Nanobody design against a phosphopantetheine-binding protein

A serine in an Asp-Ser-Leu motif, at the start of a helix and flanked by leucines, marks the site on this phosphopantetheine-binding protein from Alphaproteobacteria. The binder is a nanobody, numbered sequentially along its chain. Structures and binding changes alike are computed predictions, not measurements.

Target: MSAVTADDVRAVLAEFLNATHGDGAYSPADLADDCDLLLSGMIDSLGMLSLVETLQQRFGEELDFEELDPEDMTVVGPLASFVVERVAG

Starting nanobody: QVQLVESGGGLVQAGDSLRLSCAASGRTSSVLVYGWFRQAPGKERERVASIFPPSYFMDYADSVKGRFTISRDNAKRTLYLQMNTLKPEDTAVYYCAAGVSPSLSYWGQGTQVTVSS

The predicted pose of the binder on its target:
Amino acid sequence: MSAVTADDVRAVLAEFLNATHGDGAYSPADLADDCDLLLSGMIDSLGMLSLVETLQQRFGEELDFEELDPEDMTVVGPLASFVVERVAG
Amino acid sequence: QVQLVESGGGLVQAGDSLRLSCAASGRTSSVLVYGWFRQAPGKERERVASIFPPSYFMDYADSVKGRFTISRDNAKRTLYLQMNTLKPEDTAVYYCAAGVSPSLSYWGQGTQVTVSS
Repeated sequence: MSAVTADDVRAVLAEFLNATHGDGAYSPADLADDCDLLLSGMIDSLGMLSLVETLQQRFGEELDFEELDPEDMTVVGPLASFVVERVAG
Repeated sequence: QVQLVESGGGLVQAGDSLRLSCAASGRTSSVLVYGWFRQAPGKERERVASIFPPSYFMDYADSVKGRFTISRDNAKRTLYLQMNTLKPEDTAVYYCAAGVSPSLSYWGQGTQVTVSS
């Protein structure tokens, strides 16, 4: 299982949100590509730091989020694509 | 590396306003979040306000909502905290912080705010 998909990333995002909120309200299906995690209220501005840490722990500490436009970092689709491309590359 | 320098603290009366400034220098383009934190004697440091610069998204602690405003002047690379209707309970050392990844990695020296009744 060496290939990571966008759905794999969405599953981790849902897991992160459920751990943050403590109630299991989120599924990967709730995380559409155009969903903005920050504007939707799913996370707050400090939560972005915890999110980056989670993605590095799960998909590789070498993921360099400075390469991703900060505006794309809060949006599920672009964020997931970034992770998939960096892990594949 | 990011350097943060706070200013604007002081002694004021309850009901007064005060504006804190935090000048940021260094590799600020990599900063994901700026924030203001405070720590009163004998208490844990707490988040007062934070901002995600690209979308200008702002969060506040419930205890300051409606009274305090965080803002950032991108051209001056300066973070502000406008504190209105100050209360003795707002007395604390206020810290500016910046997070790159995975956590708040850079902190200023702190500036004392004292609100007398």

Each step mutates the incumbent, the best design so far. Mutated residues are always the binder's, and the residues they touch are the target's.

We begin in CDR2 with Ser55 to Asp and Asp59 to Phe. Ser55 grazes Leu38, while Asp59 lies beside Asp44 and hydrogen-bonds to Ser45, including its backbone. If both mutations are made, predicted binding is poorer, with no reliable pose. Phenylalanine cannot make those bonds, which may outweigh removing a like charge.

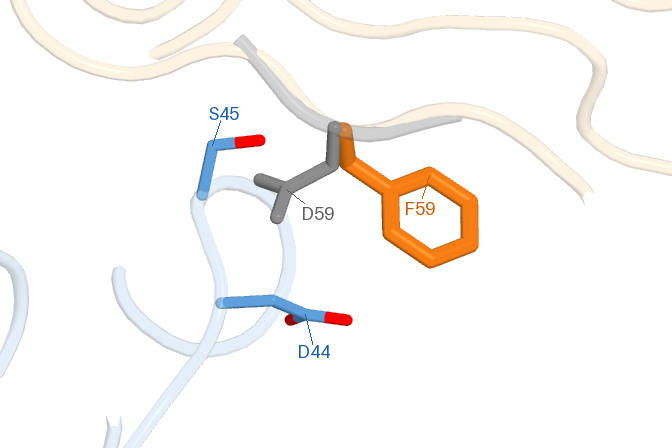
Asp59 to Phe, overlaid on the incumbent's pose near Asp44 and Ser45, with the old side chain gray, the new orange and target residues blue. Each close-up shows one of several predicted models, with close polar atoms joined by dashes; the discussion ignores those that don't recur across predictions.

Next come Leu32 to Trp and Asp59 to Glu. Leu32, in CDR1, rests against Leu49 and Met73, and Asp59 holds Ser45. Predicted binding goes down, and the placement becomes uncertain. Both replacements keep their chemical class but grow, so fit may be the problem.

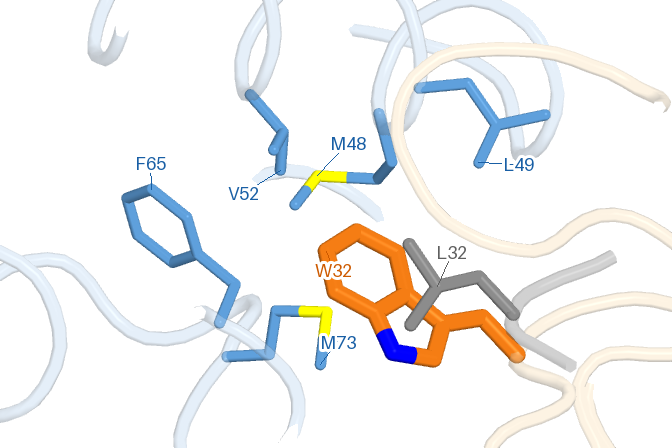
Leu32 to Trp among target Met48, Leu49, Val52 and Met73.

Ser50 to Leu, Pro54 to Leu and Val100 to Pro alter residues that respectively bond to Ser45 beside Leu46, contact Pro70 and brush Leu49. The modelled interface binds worse and has no dependable geometry. Losing the hydroxyl could matter, as could reshaping the loops by exchanging prolines.

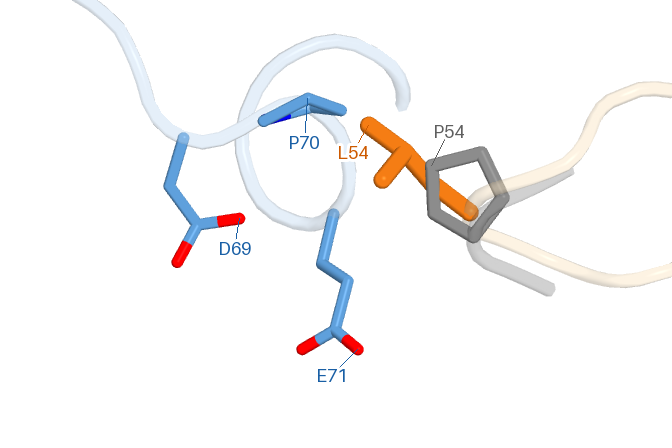
Pro54 to Leu, overlaid near target Asp69, Pro70 and Glu71.

Another step combines Leu32 to Ser, Phe57 to Leu and Ser101 to Asn. Leu32 meets Leu49 and Met73, Phe57 covers Leu38 and Leu39, and CDR3's Ser101 skims Leu49, Val52 and Gln56. Put simply, the binder is predicted to stick less tightly, without a settled pose. Smaller side chains at 32 and 57 probably cover less hydrophobic surface.

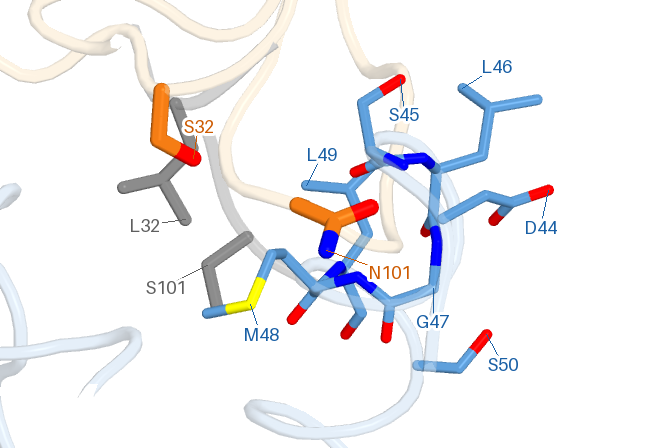
Ser101 to Asn and Leu32 to Ser, overlaid beside target Asp44 through Ser50.

Leu32 to Pro, Phe57 to Gly and Val100 to Trp change the same two hydrophobic contacts, plus a light touch on Leu49. The prediction is impaired binding, with no trustworthy arrangement. Glycine offers no side chain and proline constrains CDR1, so either could be responsible, as could tryptophan's bulk.

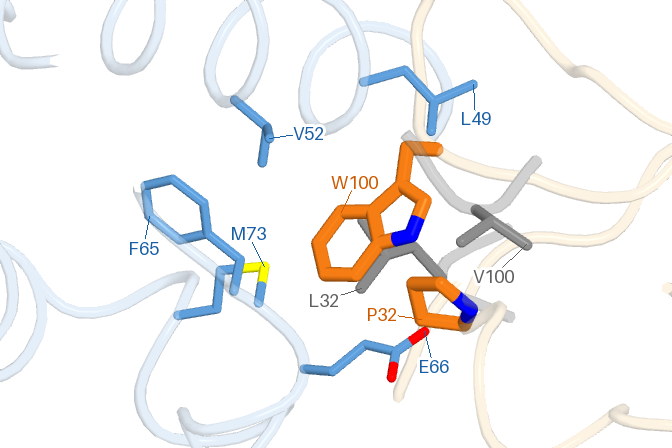
Val100 to Trp and Leu32 to Pro, overlaid near target Leu49, Val52 and Met73.

Now take Phe52 to Gln, Phe57 to Gln and Gly99 to Leu. Phe52 sits against Leu38, Met48 and Thr74, Phe57 against Leu38 and Leu39, and Gly99 just reaches Leu49. This binder is expected to engage less tightly than the incumbent, and its position is unresolved. Amides are probably poor substitutes for rings on so oily a patch.

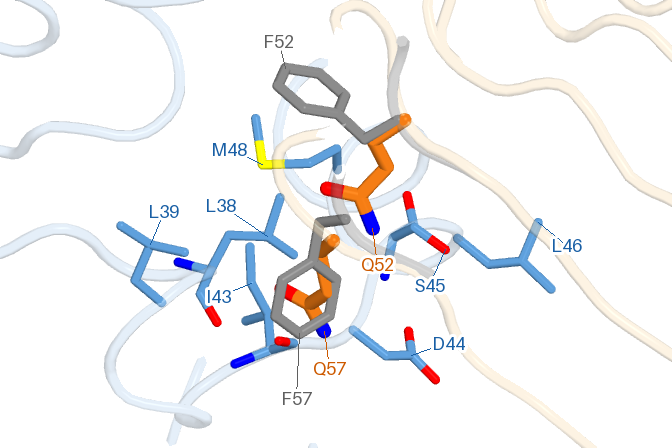
Phe52 and Phe57 to Gln, overlaid near target Leu38, Leu39 and Met48.

Phe57 to His, on its own, changes the ring lying over Leu38 and Leu39. With it, binding is likely to be better, and this design becomes the incumbent. Histidine keeps Leu38 but leaves Leu39, so the contacts don't explain the gain. A smaller, more polar ring may suit the patch's edge.

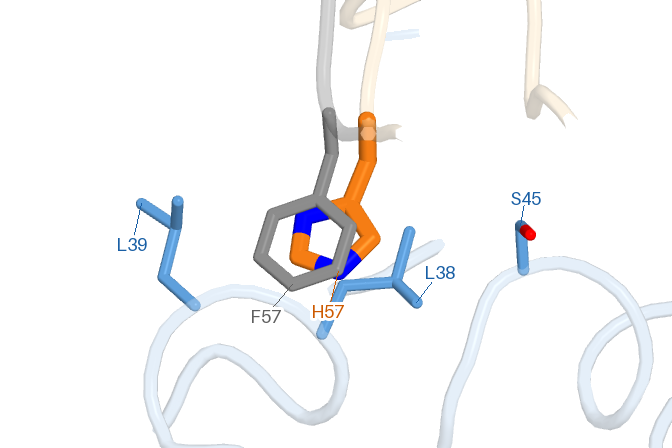
Phe57 to His beside target Leu38, Leu39 and Ser45.

Ile51 to Leu and His57 to Asn alter a slight contact with Ser45 and the packing on Leu38. Computed binding drops. Both contacts persist, leaving the cause unclear, though asparagine may cover Leu38 less well than a ring.

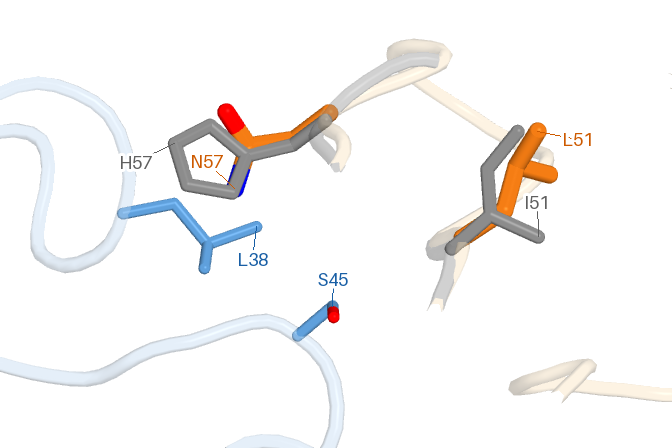
His57 to Asn and Ile51 to Leu near target Leu38 and Ser45.

Ser50 to Asp, Phe52 to Glu and Ser101 to Lys replace a hydrogen bond to Ser45, the ring on Leu38, Met48 and Thr74, and a bond Ser101 now makes to Gln56. The predicted interface is far worse, with no credible pose. Burying carboxylates against hydrophobic residues, close to the target's Asp44, is probably costly.

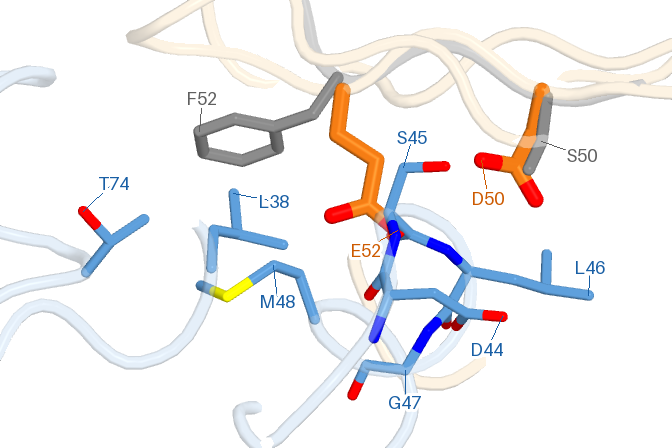
Phe52 to Glu and Ser50 to Asp, overlaid near target Leu38, Asp44, Ser45 and Met48.

Ser30 to Gly, Ser55 to Val and Gly99 to Met change residues that only graze Glu66, Leu38 and Leu49, respectively. Together they make the binder stick more tightly in the prediction, and all are carried forward. Gly30 bonds to Glu66 through its backbone, Val55 meets Glu71, and Met99 lies across Leu46 and Leu49. The binder's Pro102 gains Leu49, while its Val33 and Phe37 leave Leu46 and its Leu104 leaves Leu49. Methionine plausibly fills a hydrophobic gap, but the credit cannot be divided.

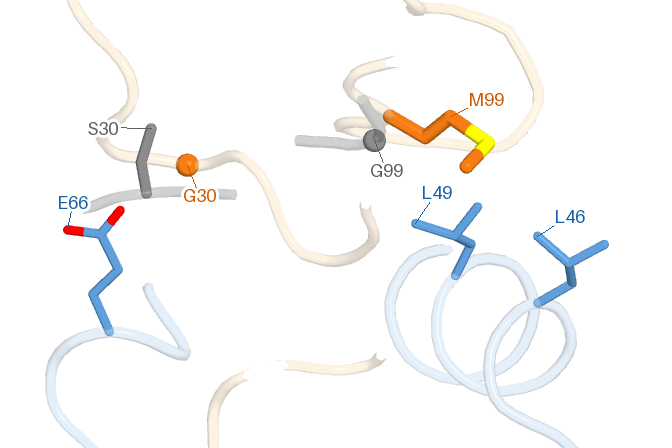
Gly99 to Met and Ser30 to Gly with target Leu46, Leu49 and Glu66.

Ser101 to Thr adds a methyl to a residue now skimming Leu49 and Glu53. Predicted binding is essentially unaltered, so the incumbent stays. Threonine touches both just as lightly, suggesting the methyl finds little to do.

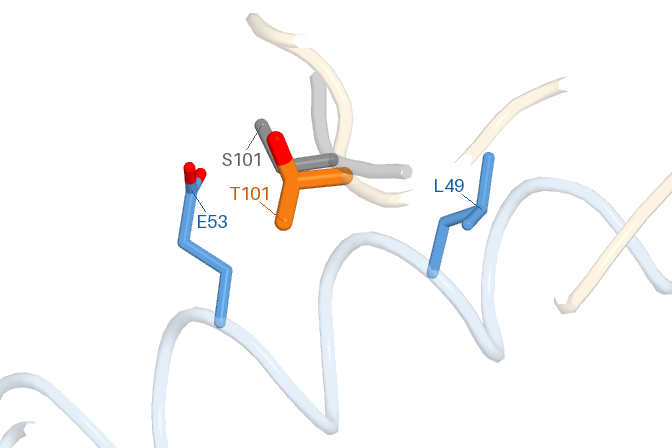
Ser101 to Thr near target Leu49 and Glu53.

Gly30 to Ser and Met99 to Phe probe the backbone bond to Glu66 and the contact with Leu46 and Leu49. The modelled binder engages less tightly than the incumbent. Ser30 merely brushes Glu66, and Phe99 retains only Leu49. A rigid ring may span the leucines less easily than methionine, though either loss could count.

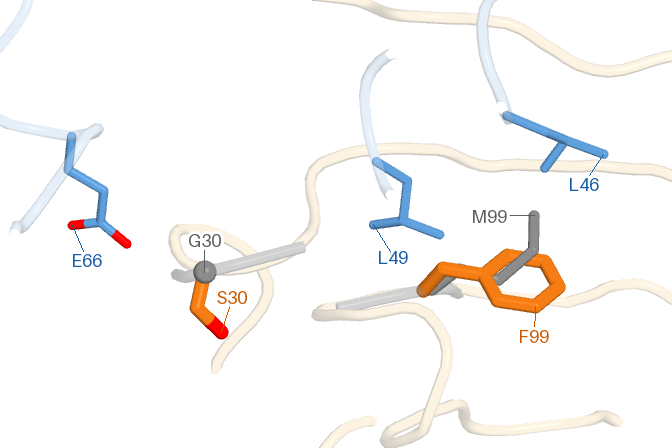
Met99 to Phe and Gly30 to Ser with target Leu46, Leu49 and Glu66.

Gly30 to Thr comes with Ser50 to Met, at residues hydrogen-bonded to Glu66 and Ser45. With this pair, binding is likely to be far poorer. Thr30 rests on Glu66 and Met50 on Leu46, but both bonds vanish. The binder's Arg47 also loses a salt bridge to Asp44, Asp59 comes off Asp44, and Met99 leaves Leu46. Bulk at 50 may push the surfaces apart.

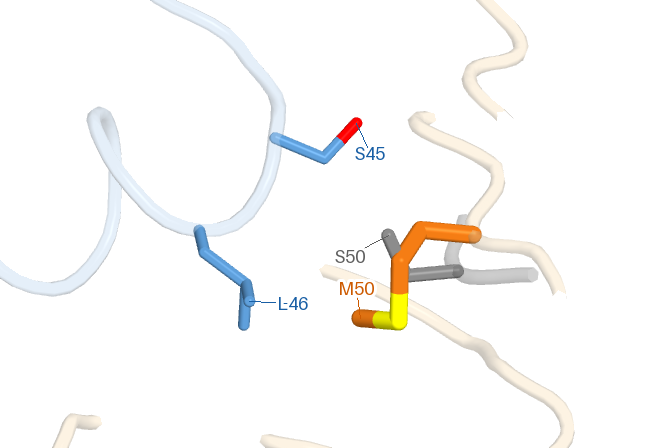
Ser50 to Met beside target Ser45 and Leu46.

Phe52 to Ser and Met99 to Thr shorten the ring now touching Leu38, Ser45, Met48, Met73 and Thr74, and the chain across Leu46 and Leu49. Predicted binding falls steeply, and no convincing pose remains. Small hydroxyl-bearing residues presumably leave both hydrophobic patches uncovered.

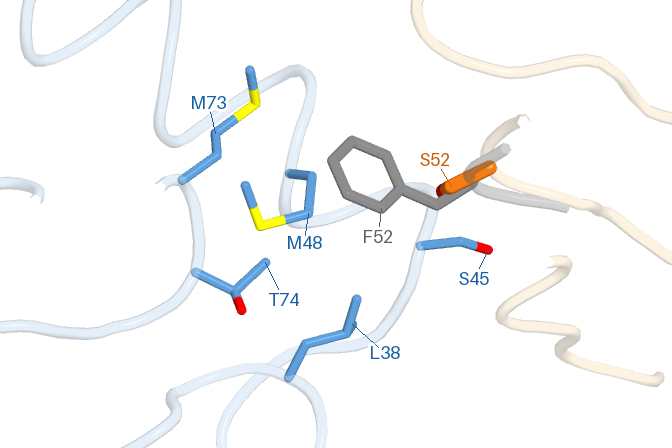
Phe52 to Ser, overlaid among target Leu38, Ser45, Met48, Met73 and Thr74.

Pro53 to Val and Met58 to Ala affect CDR2 residues with no lasting target contact. The computed interface binds better, making this the incumbent. Neither new residue engages the target, but the binder's Phe37 regains Leu46, Pro54 reaches Met73, and Asp59's charge sits less close to Asp44. The effect looks indirect, perhaps a resettling of the loop.

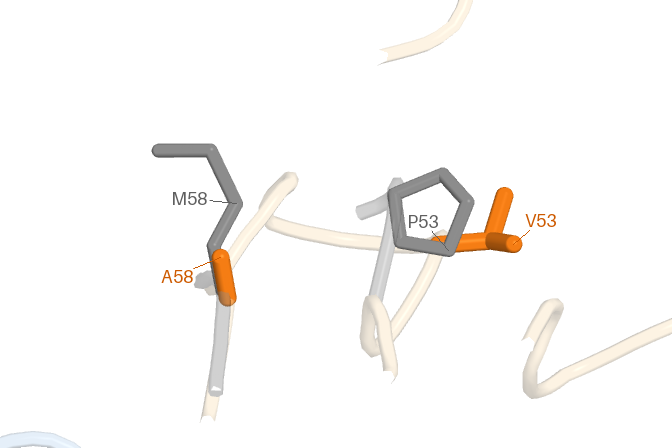
Pro53 to Val and Met58 to Ala, with no target residue near enough to draw.

Gly30 to His, Leu32 to Arg and Ser103 to Asn change the backbone bond to Glu66, packing on Leu49 and Val52, and a hydrogen bond to Glu53. The binder is predicted to stick far less tightly. His30 still bonds to Glu66, but Arg32 loses Val52 and Asn103 scarcely reaches Glu53. A charge on the hydrophobic patch and the lost bond are both plausible causes.

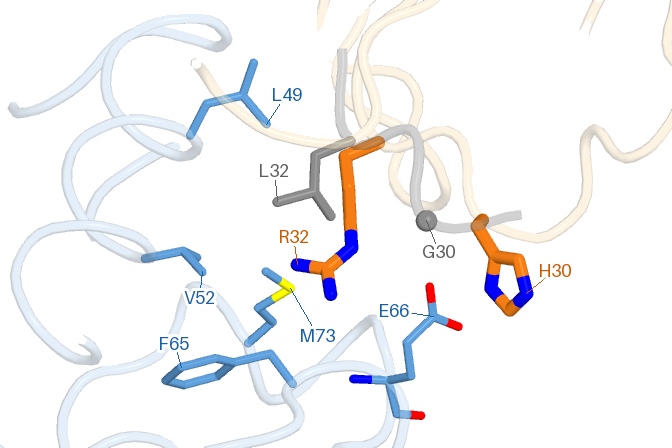
Leu32 to Arg and Gly30 to His near target Leu49, Val52, Glu66 and Met73.

Gly30 to Ser, His57 to Phe and Met99 to Gly restore starting residues at the contacts with Glu66, with Leu38 and (once again) Leu39, and with Leu46 and Leu49. The prediction is impaired binding. Phe57 keeps both its leucines, but Ser30 and Gly99 barely reach the target, Pro102 leaves Leu49 and the target's Ser50, and Asp59's charge nears Asp44 again. Gains by Ser101 on Gln56 and Leu104 on Leu46 apparently don't compensate.

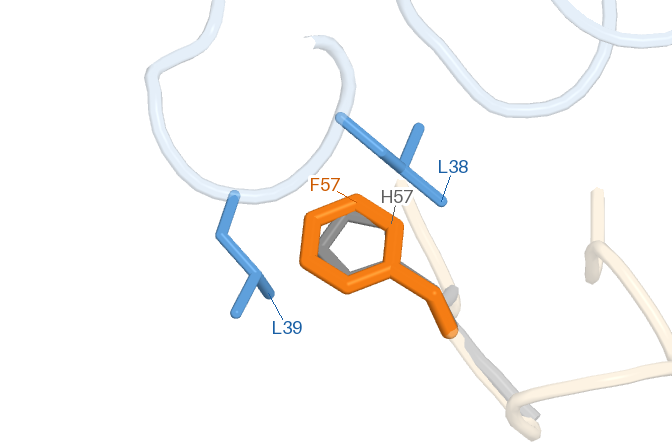
His57 to Phe beside target Leu38 and Leu39.

The best design carries Gly30, Val53, Val55, His57, Ala58 and Met99. Its predicted binding is far better than the start's, and its modelled interface is confident.

Final nanobody: QVQLVESGGGLVQAGDSLRLSCAASGRTSGVLVYGWFRQAPGKERERVASIFVPVYHADYADSVKGRFTISRDNAKRTLYLQMNTLKPEDTAVYYCAAMVSPSLSYWGQGTQVTVSS

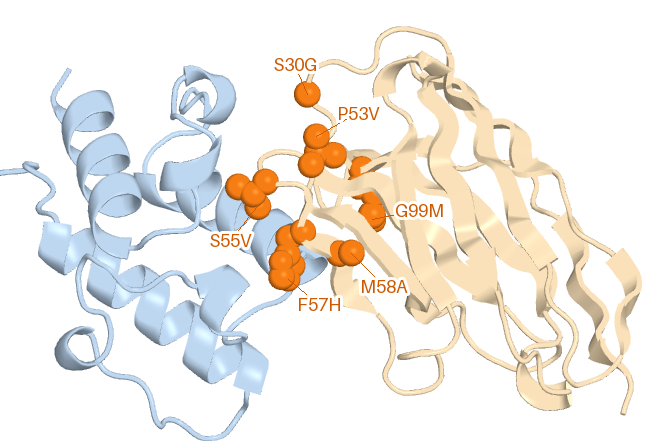
The final complex, target pale blue and binder pale orange, with side chains that differ from the start as orange spheres.

The predictions favor a polar anchor surrounded by hydrophobic cover. The binder's Ser50 and Asp59 hydrogen-bond to the target's Ser45, and framework Arg47 pairs with Asp44. Around them, the target appears to want Phe52 on Leu38, Met48 and Met73, histidine at 57 on Leu38 and Leu39, Leu32 on Leu49 and Val52, and a flexible hydrophobic chain at 99 across Leu46 and Leu49. The binder's Val33, Phe37, Pro54 and Pro102 extend that cover, while Gly30's backbone and Ser103 bond to Glu66 and Glu53 at the rim.

The predictions argue against bulk at 50 or 59, polar or charged residues at 32 or 52, and giving up Gly30 or Met99. Most of those lessons come from combined mutations, so individual blame remains an inference.